The target is a 2OG-Fe(II) oxygenase from Stenotrophomonas, or possibly one domain of it: MIGYEVLRERFQLDGYVHFDLRAFVPSIADVVERVASIGEDRWSFIVKNRDGEHDLCSSDKVEASRQHAIADRDRELGRFAFSFRWMPDSRENADVEALQAMKQLMASRPVLELLGKVTGRVPLTVSQFYLSWFEHGHFLGTHCDPGQSFGVALSLTKEWDPNHGGLTVVLPDGEKEPAACLVPALFTLLVFDTSARRIPHFVSAVTAPARRRRITAVARYRA

The starting design is a helical minibinder of 91 residues: SLEEKLEEHIKTLSEENRKKAIEAKKEAFEAYEEMIEKYGDLPPEEFLRRLFRKARNLVQKEEGSVEANKKFLDLMEDVLEEKYKEWLEEQ

The site on the target includes strand residue D55, loop residues C57, S90, R91 and E92, and helix residue R42. The binder meets this mixture of charges with its third and fourth helices. Every structure here is computed, and every binding outcome is a judgment of that computed interface, not a measurement. Each trial mutates the working design, meaning the best so far, and is compared with it.

## Trial 1: E77→Q

Problem: Binder E77, in helix 4, rests against target R91 and forms a salt bridge with it, but also lies near the negative charge of target E92. What does E77→Q do?

Solution: Predicted affinity increases greatly, and Q77 joins the working design. Glutamine still rests against R91, while both the salt bridge and the like-charge pairing disappear. Relief from E92 probably outweighs the lost bridge, since binder D78 and E81 already offer R91 negative partners.

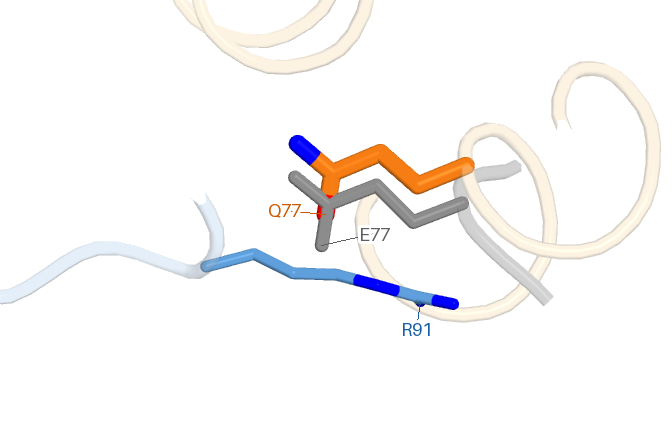
E77→Q beside target R91, with the old side chain gray, the new one orange and the target's residues blue. Each close-up shows one of several predicted models, with close polar atoms joined by dashes; the text follows the consensus of the predictions, so the two can differ.

## Trial 2: R50→E/R56→L/E81→D

Problem: In binder helix 3, R50 lies against target C57, hydrogen-bonds to S59 and pairs with D60, while R56 forms salt bridges with target D55 and E92. In helix 4, E81 pairs with target R91. How does R50→E/R56→L/E81→D fare?

Solution: The variant is far less likely to bind, by the model, and is dropped. It cannot be placed reliably on the target, so its contacts are unknown. Reversing one positive charge and removing another plausibly spoils the match to the target's acidic residues, and aspartate has less reach toward R91. No single mutation can be blamed.

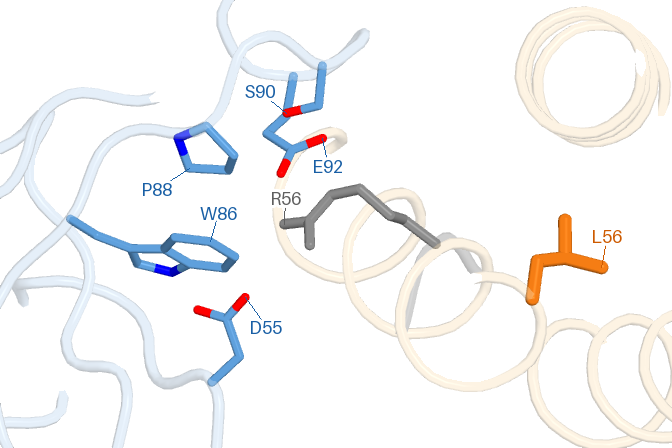
R56→L, with the variant laid onto the earlier design's pose, near target D55, W86, P88, S90 and E92.

## Trial 3: M35→L/F52→Y/L75→K

Problem: Binder F52, in helix 3, leans on target R91 and E92. M35 in helix 2 and L75 in helix 4 make no lasting contact with the target. What follows from M35→L/F52→Y/L75→K?

Solution: The predicted effect is positive, and all three mutations are carried forward. Y52 leans on the same residues, and L35 and K75 stay out of contact. Nearby, binder D74 gains a salt bridge and Q77 a hydrogen bond, both with target R91. Tyrosine's hydroxyl may suit these charged surroundings, or the other mutations may adjust how the helices sit; the credit belongs to the set.

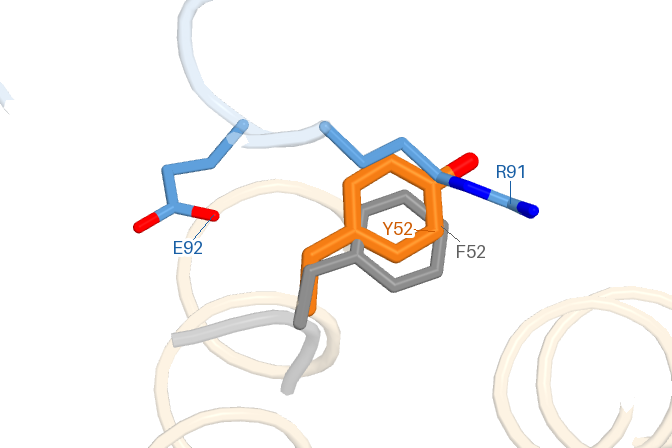
F52→Y beside target R91 and E92.

## Trial 4: E23→A/E33→D/E89→K

Problem: Binder E23 and E33 lie in helix 2 and E89 in helix 4, none in steady contact with the target. Does E23→A/E33→D/E89→K, which makes the binder less negative, matter?

Solution: Predicted affinity is about the same, and the working design stands. The new residues also miss the target, which suggests that this shift in overall charge counts for little.

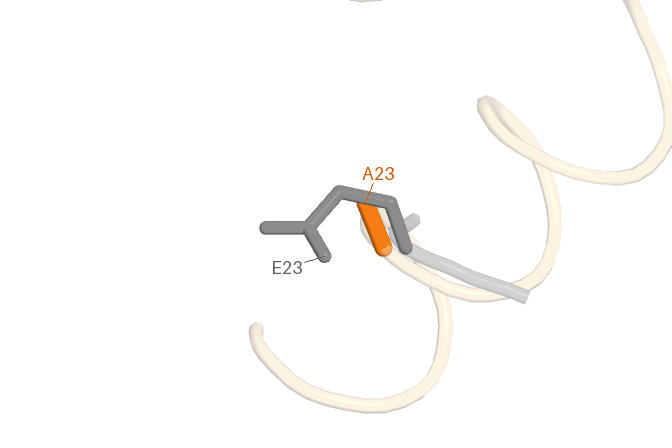
E23→A, with no target residue close enough to draw.

## Trial 5: E45→D

Problem: Binder E45, in helix 3, was near target D95 in the starting design but has no consistent contact in the working design. What happens when E45→D shortens it?

Solution: The predicted effect is neutral, and E45 stays. Aspartate keeps the charge and finds no partner either, so the interface probably sees little difference.

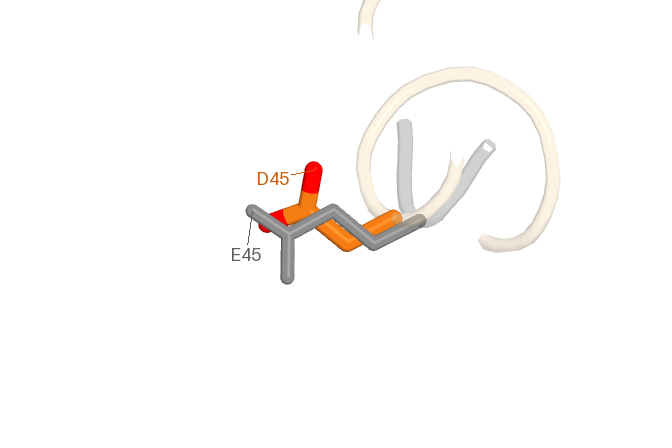
E45→D, with no target residue within drawing range.

## Trial 6: R49→H

Problem: Binder R49, in helix 3, packs against target R42 and E92, which puts its positive charge close to that of R42. How does R49→H compare?

Solution: This variant is expected to be a weaker binder, and R49 stays. Histidine touches E92 and hydrogen-bonds to its backbone, but loses contact with R42. Elsewhere, binder R56 gains packing and a hydrogen bond with target S90, and binder E67 pairs with target R222. These gains leave the decline unexplained, though arginine's long reach across the surface may be worth more than the repulsion costs.

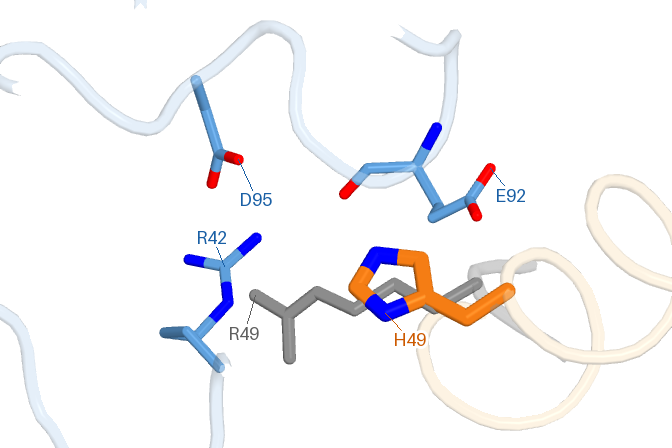
R49→H among target R42, E92 and D95.

## Trial 7: N17→D

Problem: Binder N17, in helix 2, has no regular contact with the target. What comes of adding a negative charge with N17→D?

Solution: The calculation has no real preference, so N17 is retained. D17 also stays clear of the target. A salt bridge appears between binder E67 and target R222, but brings no evident benefit.

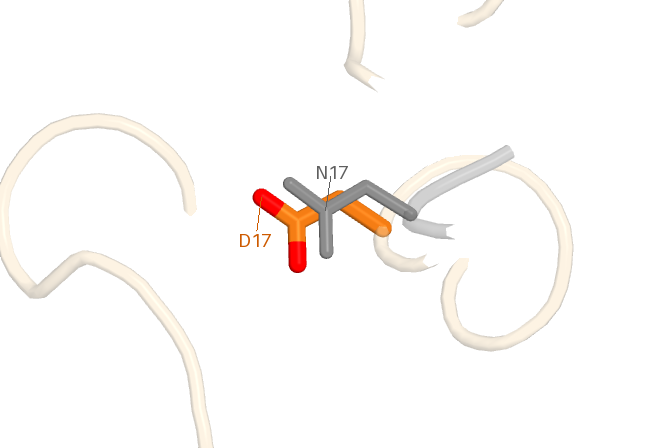
N17→D, with no target residue near enough to show.

## Trial 8: E89→K

Problem: Binder E89 sits near the end of helix 4, off the interface. What does the charge reversal E89→K do alone?

Solution: By the model, binding is about as likely as before, and the mutation is left behind. K89 engages nothing on the target, which probably explains why either charge serves.

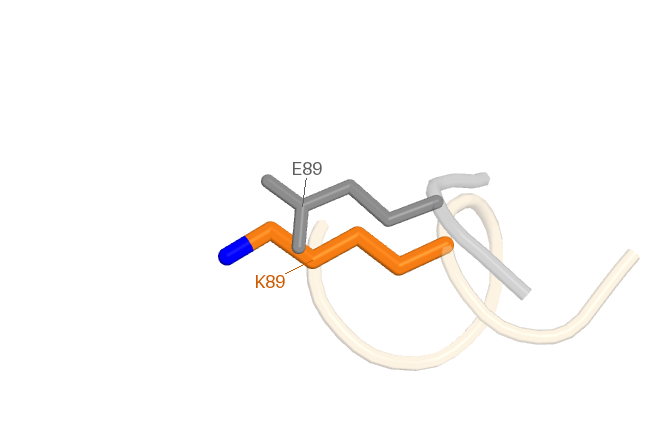
E89→K, with no target residue close enough to draw.

## Trial 9: N17→D/E33→D/E89→K

Problem: Binder N17, E33 and E89 all lack a steady partner on the target. Does the combination N17→D/E33→D/E89→K change the picture?

Solution: Predicted affinity holds roughly level, and the working design is unchanged. None of the replacements makes a lasting contact, and there is no sign that they reinforce one another.

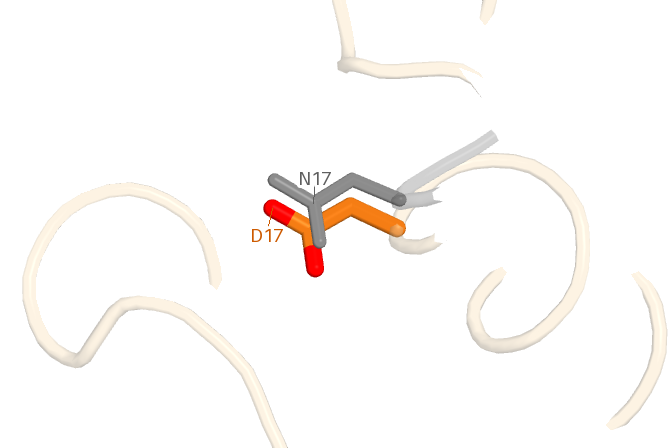
N17→D, with no target residue within drawing range.

## Trial 10: R50→K/R53→F/R56→H

Problem: Along binder helix 3, R50 contacts target C57, S59 and D60. R53 lies against target D55 and C57 and forms a salt bridge with D55, while R56 pairs with target D55 and E92. What is the result of R50→K/R53→F/R56→H?

Solution: The set is strongly disfavored by the calculation and is discarded. No dependable bound arrangement emerges, so there are no new contacts to inspect. Lysine keeps the charge at 50, but phenylalanine is neutral and histidine mostly so. Leaving target D55 without its positive partners is a likely cause, although the mutations are not separated here.

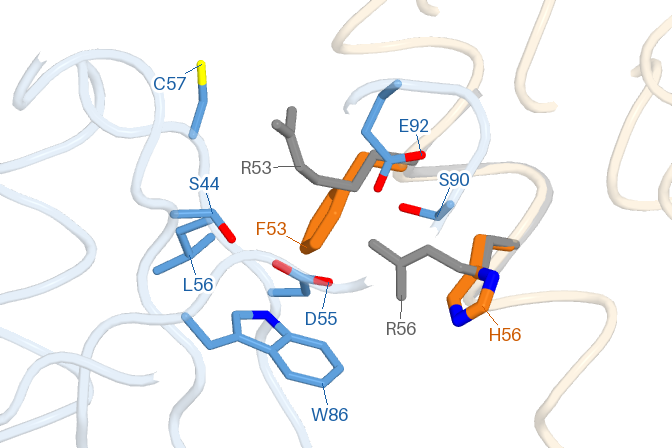
R56→H and R53→F, with the variant laid onto the earlier design's pose, near target S44, D55, L56, C57, W86, S90 and E92.

## Trial 11: D74→Y

Problem: Binder D74, in helix 4, holds target R91 through a backbone hydrogen bond and a salt bridge. How does an aromatic ring do here, in D74→Y?

Solution: Predicted affinity decreases, so D74 remains. Tyrosine preserves the backbone bond, but the salt bridge goes, as does the hydrogen bond from binder Q77 to R91. The small acidic side chain seems to help position R91 for its other partners.

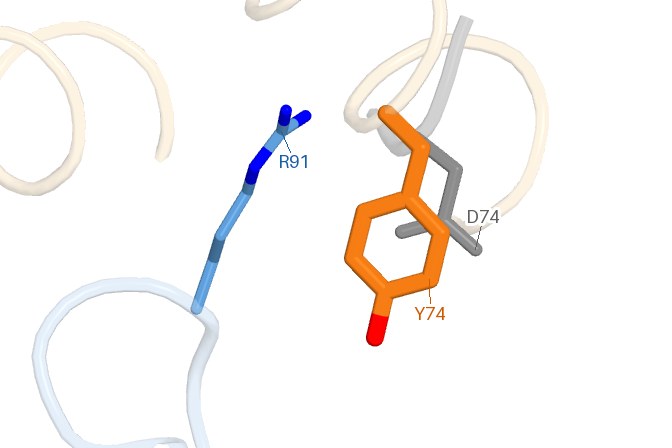
D74→Y beside target R91.

## Trial 12: E33→D/L42→E/P44→A

Problem: Binder E33 is in helix 2, L42 in the following loop and P44 at the start of helix 3, all without steady target contacts. What does E33→D/L42→E/P44→A bring?

Solution: The variant is expected to bind about as well as the working design and is not adopted. The new side chains stay off the target. Binder N57, which rests on target D55, gains a hydrogen bond to it, apparently too little to shift the outcome.

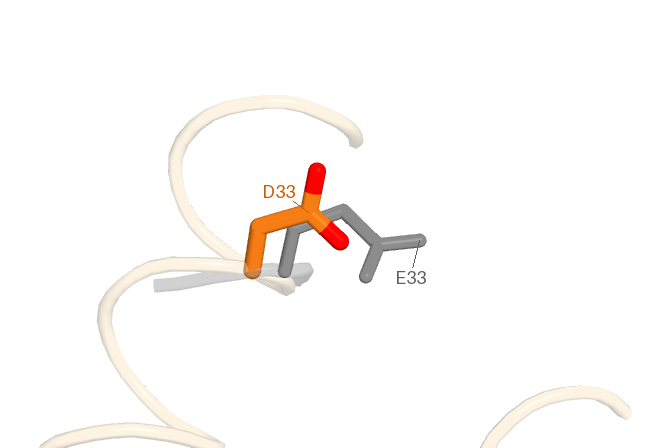
E33→D, with no target residue near enough to show.

## Trial 13: E15→P

Problem: Binder E15, early in helix 2, makes no persistent contact with the target. Proline restricts the backbone, so what does E15→P do?

Solution: The predicted effect is negligible, and E15 is kept. P15 has no target partner and may be tolerated because proline often fits a helix's first turn. Binder E67 again pairs with target R222 without an evident gain.

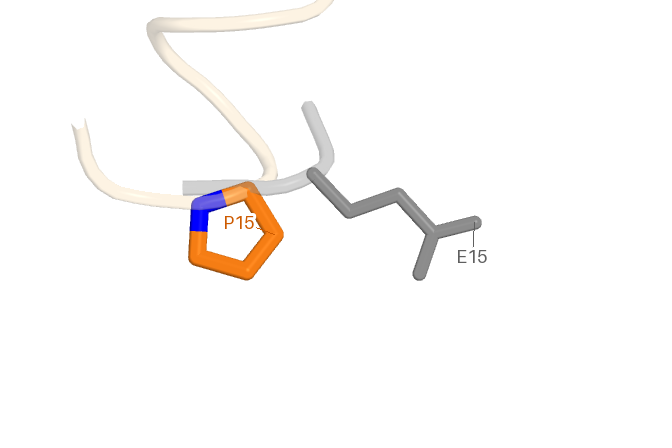
E15→P, with no target residue close enough to draw.

## Trial 14: E63→A

Problem: Binder E63, in the loop between helices 3 and 4, has no stable hold on the target. What if E63→A removes its charge?

Solution: The calculation neither favors nor disfavors the mutation, and the working design stands. Alanine makes no contact either, so the acidic group appears dispensable to the interface.

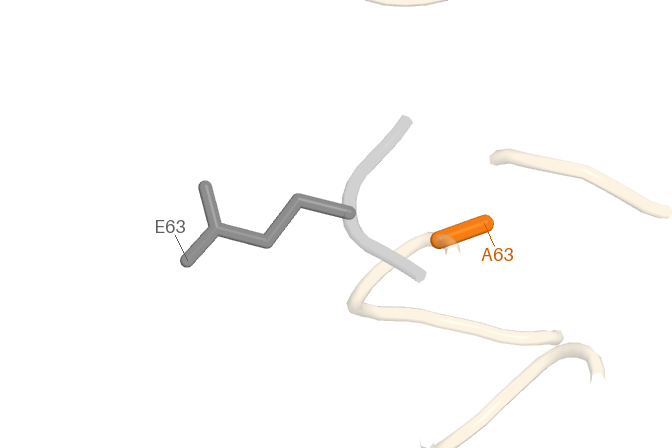
E63→A, with no target residue within drawing range.

## Trial 15: E33→D/D41→N/E89→K

Problem: Binder D41, in the loop before helix 3, is off the interface, like E33 and E89. How does E33→D/D41→N/E89→K turn out?

Solution: Predicted affinity is essentially unchanged, and none of the mutations is carried forward. The replacements do not engage the target, again suggesting that charge at these positions matters little.

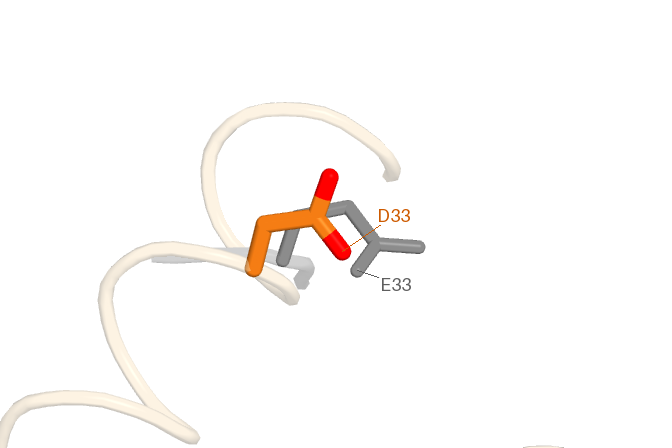
E33→D, with no target residue near enough to show.

## Trial 16: R53→N

Problem: Binder R53, in helix 3, lies across target D55 and C57 and forms a salt bridge with D55. What happens with the shorter, polar side chain of R53→N?

Solution: The variant is expected to be a much weaker binder, and R53 stays. Asparagine still touches D55 and hydrogen-bonds to it, but the salt bridge and the contact with C57 are lost. This position probably needs positive charge, length or both, which also fits the outcome of the set containing R53→F.

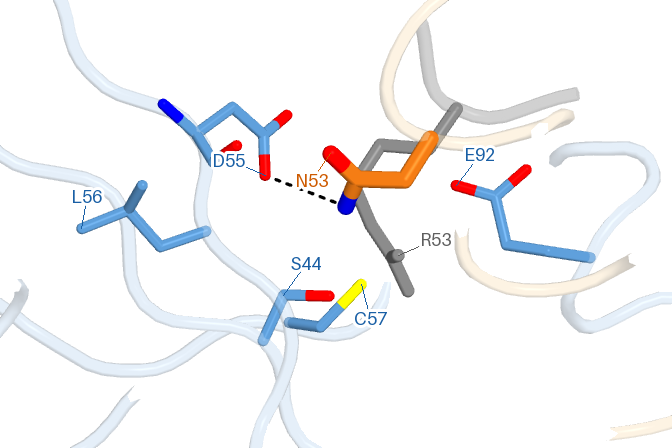
R53→N among target S44, D55, L56, C57 and E92.

## What this target wants

The best design overall comes from trial 3 and carries M35→L/F52→Y/L75→K/E77→Q. By the model, it is far more likely to bind than the starting design, and its interface is predicted with confidence.

Its sequence is: SLEEKLEEHIKTLSEENRKKAIEAKKEAFEAYEELIEKYGDLPPEEFLRRLYRKARNLVQKEEGSVEANKKFLDKMQDVLEEKYKEWLEEQ

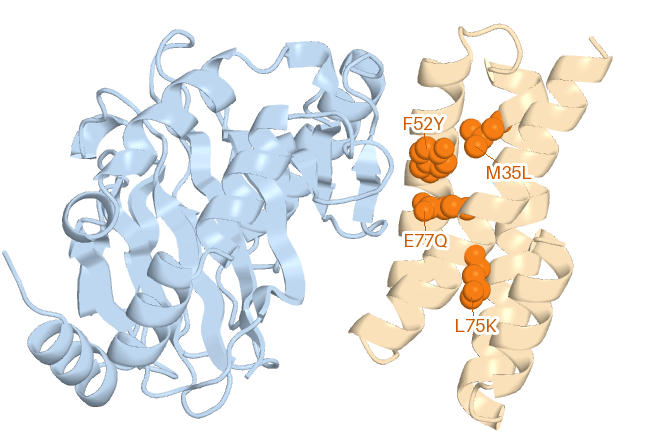
The whole final complex, with the target pale blue, the binder pale orange and the side chains that differ from the start as orange spheres.

The predictions favor long, positive side chains on binder helix 3, facing the target's acidic residues: R50 toward D60, R53 toward D55 and C57, and R56 toward D55 and E92. The evidence is most direct for R53, since R50 and R56 change only in groups. Binder R49 is preferred to histidine despite its closeness to target R42. An aromatic ring at binder 52 covers target R91 and E92, though tyrosine's advantage is never isolated.

On helix 4, the predictions favor surrounding target R91 with acidic D74, D78 and E81 and neutral, polar Q77. The mutations tried only at positions away from the target make little predicted difference. What the calculation disfavors is a negative charge at binder 77 beside target E92, tyrosine in place of the aspartate at 74, and trading the helix 3 arginines for shorter or uncharged side chains.